A nanobody against a DUF503 domain-containing protein

The target is a DUF503 domain-containing protein from Bacillota, with this sequence: MYVGCLIVDFHIPATASLKDKRSIVKSNIQRAQQRFNASIVELADHDLWRRATIGAAACGAEPGQIEGQLRALLSFLEADPRWEALRVDFTWR

The starting design is a 124-residue nanobody: QVQLQQSGGGLVQAGGSLRLSCAASGRTSSFYSTGWFRQAPGKEREFVGGISGADGSTTYADSVRGRFTISRDDAKATVYLQMNSLKPEDTAVYYCATRVVSRGLSDESKYRIWGQGTQVTVSS

A model of the two together, with the target as the first chain:
Amino acid sequence: MYVGCLIVDFHIPATASLKDKRSIVKSNIQRAQQRFNASIVELADHDLWRRATIGAAACGAEPGQIEGQLRALLSFLEADPRWEALRVDFTWR
Amino acid sequence: QVQLQQSGGGLVQAGGSLRLSCAASGRTSSFYSTGWFRQAPGKEREFVGGISGADGSTTYADSVRGRFTISRDDAKATVYLQMNSLKPEDTAVYYCATRVVSRGLSDESKYRIWGQGTQVTVSS
Repeated sequence: MYVGCLIVDFHIPATASLKDKRSIVKSNIQRAQQRFNASIVELADHDLWRRATIGAAACGAEPGQIEGQLRALLSFLEADPRWEALRVDFTWR
Repeated sequence: QVQLQQSGGGLVQAGGSLRLSCAASGRTSSFYSTGWFRQAPGKEREFVGGISGADGSTTYADSVRGRFTISRDDAKATVYLQMNSLKPEDTAVYYCATRVVSRGLSDESKYRIWGQGTQVTVSS
């Protein structure tokens, strides 16, 4: 069994309010949870300012399928123009 | 972090061909898309073409469509720009750059990691 973990750091524009940040993060996580068989959460803010960190994990028997699922998840999250992924880290567990 | 090392380039006669390489280190390139940009002397940098990390689809600027081809070798974490039927107006410094996988490839402002640049000179 393989477990793949993706961590994505997003930038949210300076013009977005705190309420806008929460809406962007919440809506993207909820929509992704409806479409992907993965555990998806917001991770603790690390200095927070205009950033959101999203963690996702998927498990399976085939490593290529796990990477494919997480890549599709990343593309889905990136489709929202209200934020931009700055960095992605992928690891096996 | 991802680092990009470019290779290839040089001097070629009009009508000739060159292949540029952009090798990524660190993380798998499957979570990043690659764009090629160029800057001729005295001009602004412009998009040449790109390849999506998600599905391998390619997009090209009109000025190079049909002459340039972008390909990817996942085993080597390398993206190639094959330039055929080169013209003197293709003379420029060529840059590869990466961004996180996305719908759009042509917006230069979205690319965070850039290669060092490679001179291509096409003589008449």

Residues are numbered sequentially along each chain, not by an antibody scheme. Nothing here has been measured, and all structures and outcomes are computed predictions.

The nanobody sits where a target helix runs beside a strand. From its CDR1, F31 lies against target L6, L70, R71, L74, V88 and F90, while Y32 rests on target V88 and hydrogen bonds to its backbone. From CDR3, V100 meets target L74, A85, R87 and V88, and V101 meets L74 and S75. Binder R99 forms a salt bridge with target E78, and binder K110 and R112 both pair with target E84. All changes below are in the binder.

The first variant combines V100L and D107R in CDR3, and what it produces is weaker predicted binding. V100 fits between the target's helix and strand, whereas D107 has no lasting contact. The variant cannot be placed reliably, so its contacts are unknown. The longer leucine may fit poorly, though the charge reversal could also matter.

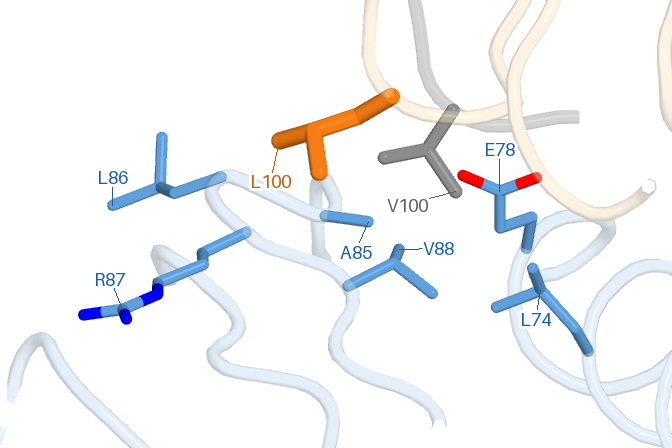
V100L near target L74, A85, R87 and V88, with the old side chain in gray, the new one in orange and target residues in blue. Only one of the repeated predictions is pictured each time, with dashes for its possible hydrogen bonds; only those that persist from model to model count as bonds in the text.

The variant with Y32F and G53D is modelled to bind worse and is dropped. Phenylalanine lacks the hydroxyl with which Y32 can bond to the target V88 backbone, and aspartate adds a side chain where CDR2 only brushes target R71. No dependable pose emerges to tell their effects apart.

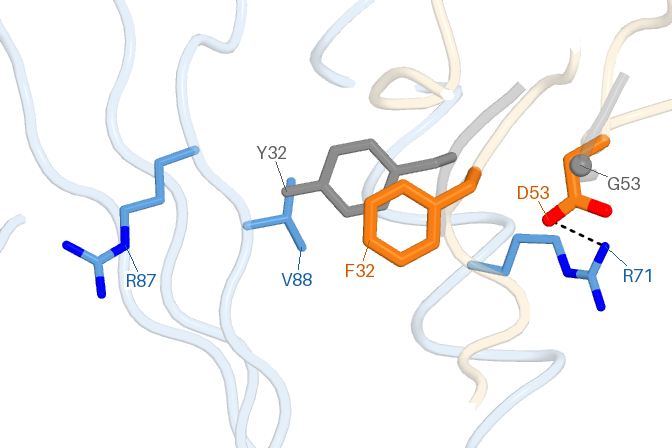
G53D and Y32F, with target R71, R87 and V88.

With Y32M and R112N, the binder is expected to lose affinity. Methionine replaces the ring against target V88 with a flexible chain, and neutral asparagine cannot keep the salt bridge to target E84. Either could contribute, but the binding position is too uncertain to say.

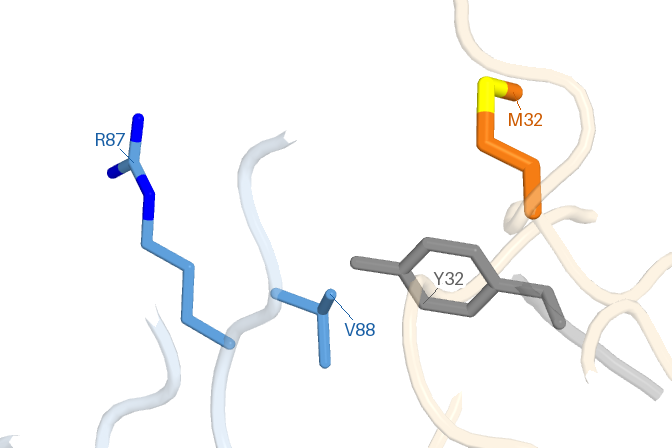
Y32M beside target R87 and V88.

Assessed together, S30P and S109T are predicted to perform about like the starting design, which is retained. In CDR1, S30 only grazes target E67 and R71, while the proline ring settles against R71. Position 109 in CDR3 stays clear of the target. The added packing brings no evident gain.

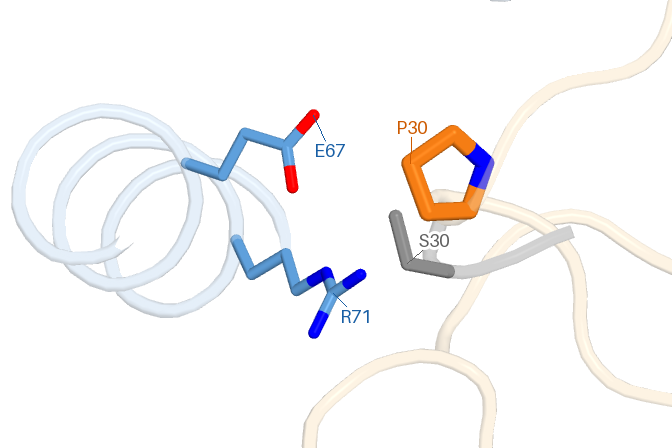
S30P beside target E67 and R71.

R27G with F31D probably makes a worse binder, according to the prediction. R27 in CDR1 has only a glancing contact with target D89 and F90, but F31 covers a largely hydrophobic patch. The variant has no trustworthy pose. Burying a charged aspartate among leucines, valine and phenylalanine is a plausible cost, although the glycine may contribute.

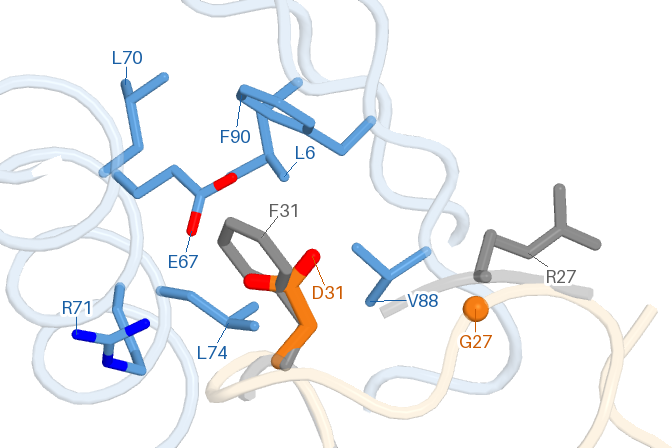
F31D and R27G laid onto the earlier design's pose, with target L6, L70, R71, L74, V88 and F90.

Pairing R27E with Y32L gives weaker computed binding. Glutamate brings a negative charge near target D89, and leucine cannot make the tyrosine's hydrogen bond to target V88. Repulsion between the acids is possible, but there is no reliable complex in which to check it.

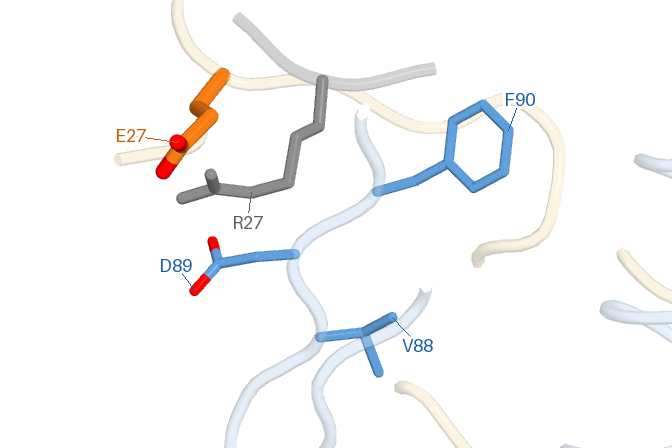
R27E laid onto the earlier design's pose, near target V88, D89 and F90.

The R27S and A54L variant is modelled to bind better and is kept as the best design so far. Position 27 trades its slight contact with target D89 and F90 for one with V88. In CDR2, A54 only skims target R71 and S75, whereas leucine reaches far enough to lie against R71. Binder V101 loses its contact with target S75. Arginine has a hydrocarbon stem that suits a leucine neighbor, which may explain the gain, though the smaller serine could also help.

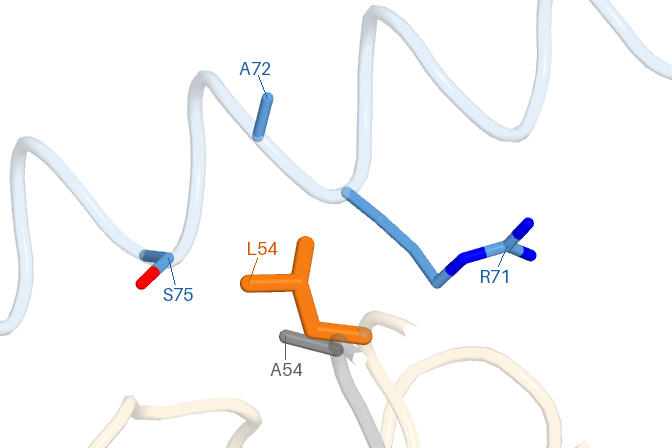
A54L beside target R71, A72 and S75.

Adding F31M and R112H to that design is expected to cost affinity. Methionine keeps most of the phenylalanine's partners but loses target L70. Histidine turns the salt bridge with target E84 into a hydrogen bond and leans on L86. Elsewhere, binder S30 gains a hydrogen bond to target E67, and binder S102 meets target E78. These additions apparently do not make up for losing the ring, the charge pair or both.

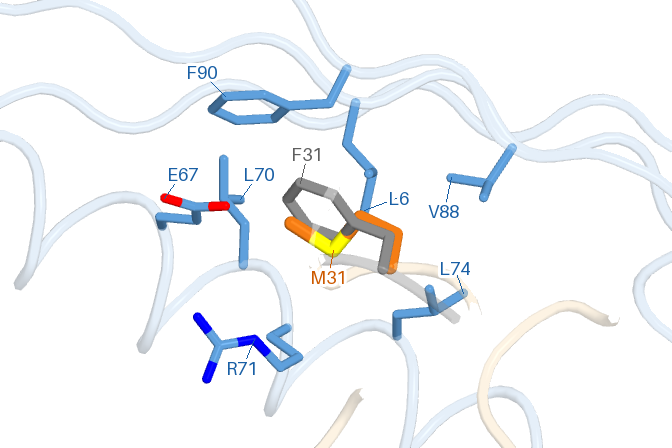
F31M among target L6, L70, R71, L74, V88 and F90.

R99Y with V101R is predicted to fall far short of the best design so far. Tyrosine gives up the salt bridge to target E78, and arginine replaces a compact contact on target L74 with a long, charged chain. No firm pose is found. Both the lost ion pair and a charge against a hydrophobic surface could be responsible.

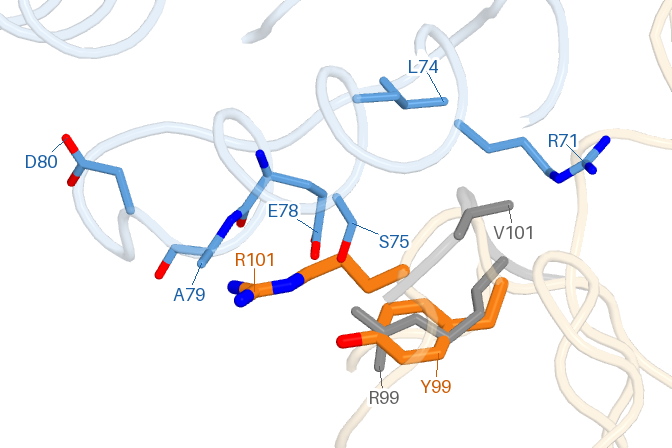
V101R and R99Y laid onto the earlier design's pose, with target R71, L74, S75 and E78.

The prediction for V100F with V101E is a much worse binder. The two valines cover target L74, and V100 also reaches A85 and V88. The variant's placement is unresolved, but a phenyl ring may be too large here, and glutamate brings a charge close to both target L74 and the acidic E78.

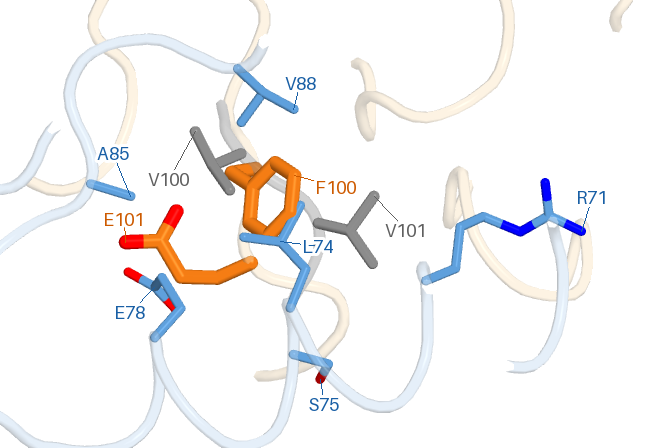
V100F and V101E laid onto the earlier design's pose, with target L74, E78, A85 and V88.

Together, G53N and V100S produce far weaker modelled binding. Serine offers little hydrophobic surface to target L74, A85 and V88, while asparagine adds bulk at the glycine near target R71. Without a credible pose, lost packing and a disturbed CDR2 both remain possible causes.

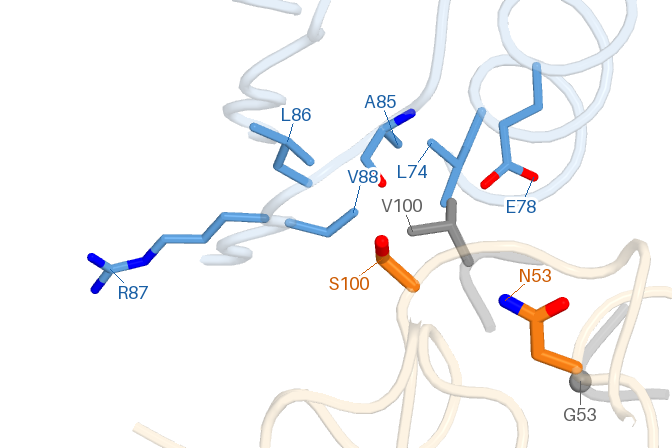
V100S and G53N, with target L74, A85, R87 and V88.

The S30A and Y32L variant is predicted to bind better and becomes the best design so far. Where S30 only grazes target E67 and R71, A30 hydrogen bonds to R71 through its backbone. L32 gives up the tyrosine's hydrogen bond and keeps only a light touch on target V88. Meanwhile, binder S27 and T28 both gain hydrogen bonds to the target F90 backbone, and T28 rests on V88. CDR1 seems to resettle along the strand. Y32L also appears in the weaker R27E variant, so its effect probably depends on the accompanying changes.

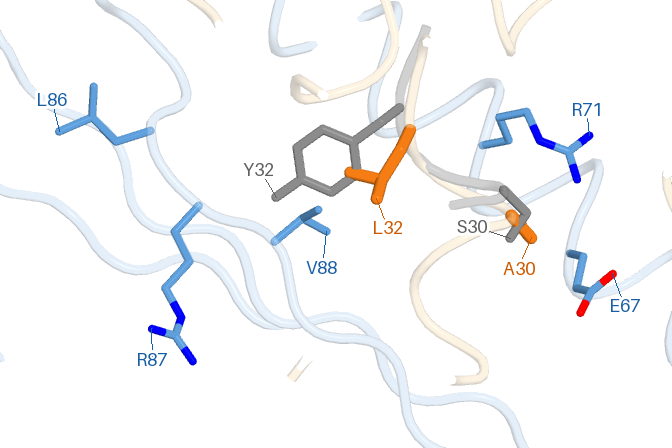
S30A and Y32L, with target E67, R71, L86, R87 and V88.

On this new background, L32I with V101I is expected to lower affinity. Position 32 remains at the fringe of target V88. V101 by now touches both target R71 and L74, and isoleucine keeps only R71. The larger side chain may sit less well on the helix, though the altered branching at 32 could affect the loop.

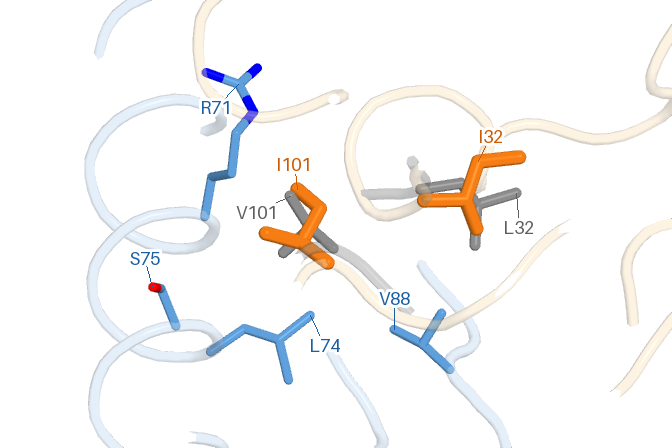
V101I and L32I, with target R71, L74, S75 and V88.

In the computed comparison, A30R with V100L badly underperforms the best design so far. R30 keeps the backbone bond to target R71 and adds a salt bridge to E67. L100 holds target A85 and V88 and picks up L86, but loses L74 and R87. The bridge from binder R99 to target E78 also disappears, as do the contacts of binder V101 with target R71 and binder R112 with target L86. The leucine may displace CDR3, at a cost that the new salt bridge does not repay.

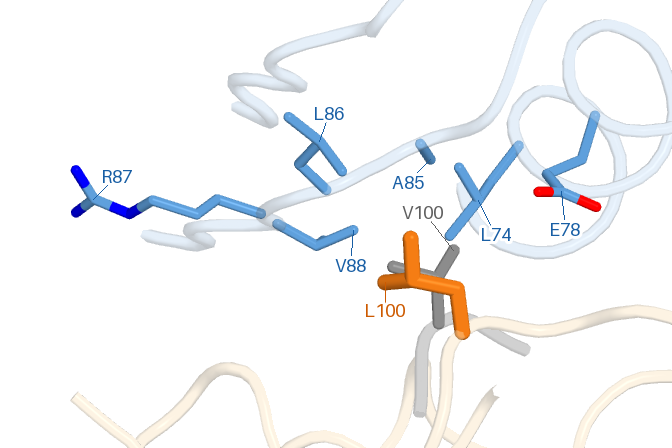
V100L among target L74, E78, A85, L86, R87 and V88.

F31Y with S102D is probably a far worse binder, on the prediction. F31 is surrounded by target L6, E67, L70, R71, L74, V88 and F90, which may leave little room for a hydroxyl. S102 in CDR3 just reaches target E78, which could repel an aspartate. Neither explanation can be checked, as the variant finds no convincing placement.

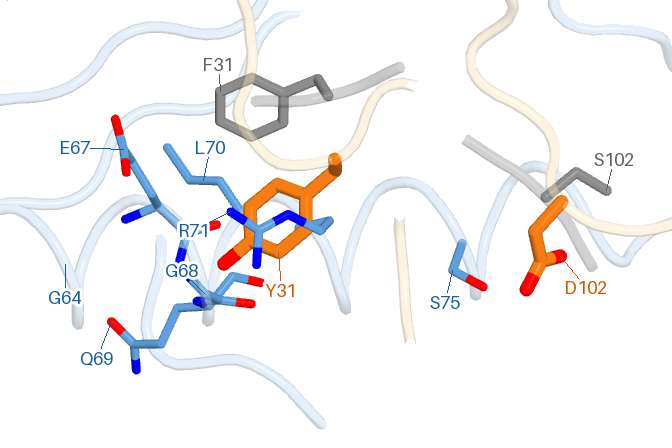
F31Y and S102D laid onto the earlier design's pose, with target E67, L70, R71 and S75.

What F31M with V101E produces is much weaker predicted binding. Methionine removes the ring from the hydrophobic patch, and glutamate replaces the valine lying on target R71 and L74. The pose is uncertain. Each change has already appeared in another weaker variant, which suggests, without proving it, that both are unfavorable.

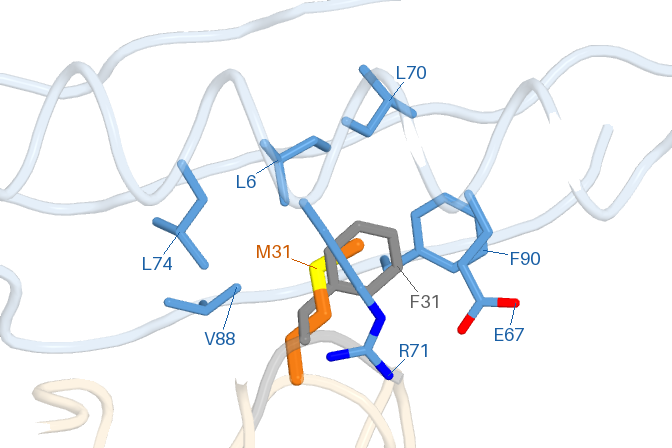
F31M with target L6, E67, L70, R71, L74, V88 and F90.

The S52N and V101P variant is modelled to bind better and is kept. Position 52 in CDR2 has no lasting target contact before or after. Proline exchanges the valine's packing on target R71 and L74 for light touches on L74, E78, A85 and V88. Binder L54 now lies against both target R71 and L74, while binder T28 loses target V88 and binder F31 loses target L74 and V88. Framework R72 of the binder moves close to target R71, a pairing of like charges. The contacts do not clearly explain the gain. Proline may stiffen CDR3, or asparagine may support CDR2.

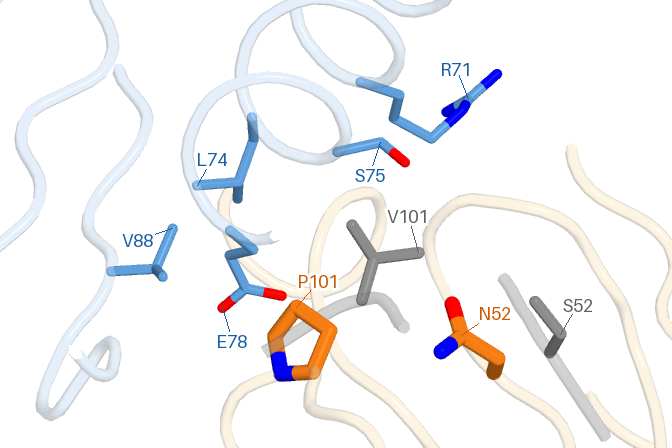
V101P and S52N, with target R71, L74, S75, E78 and V88.

That variant is the best overall, carrying R27S, S30A, Y32L, S52N, A54L and V101P. It is predicted to bind far better than the starting design, with a confidently modelled interface. Its sequence is: QVQLQQSGGGLVQAGGSLRLSCAASGSTSAFLSTGWFRQAPGKEREFVGGINGLDGSTTYADSVRGRFTISRDDAKATVYLQMNSLKPEDTAVYYCATRVPSRGLSDESKYRIWGQGTQVTVSS

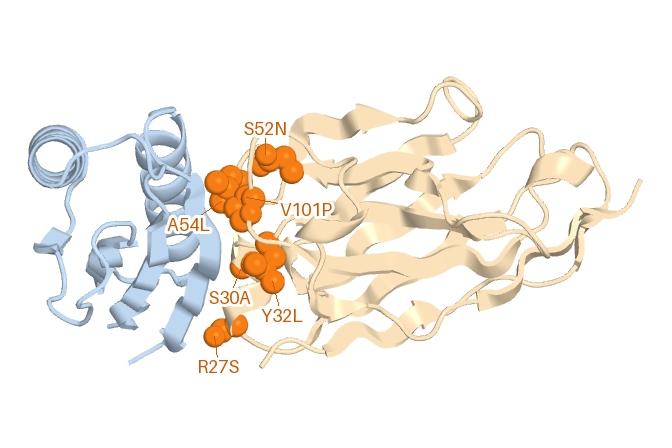
The whole final complex, with the target in pale blue, the binder in pale orange and the side chains that differ from the start as orange spheres.

The predictions favor a binder that combines hydrophobic packing with hydrogen bonds along the target's exposed strand. Binder F31 covers target L6, E67, L70, R71 and F90, and binder V100 lies on target A85 through V88. Phenylalanine and valine appear to be the preferred shapes, since every variant replacing either is predicted to be weaker. Small polar residues at binder 27 and 28 bond to the target F90 backbone. Alanine suits position 30, whose backbone bonds to target R71, and framework D74 forms a salt bridge with the same arginine. Leucine at binder 54 covers target R71, L74 and S75, and a compact, uncharged proline or valine suits 101.

The predictions argue against charge or a hydroxyl at binder 31, a larger or polar residue at 100, and charge or extra bulk at 101. They also favor keeping G53, R99 and R112, although the arginines' starting salt bridges are not among the final design's main contacts. Acids placed near target E78 or D89 look unfavorable, and an added salt bridge is no assurance of a gain. Because every variant carries a pair of changes, these preferences are inferences about each position.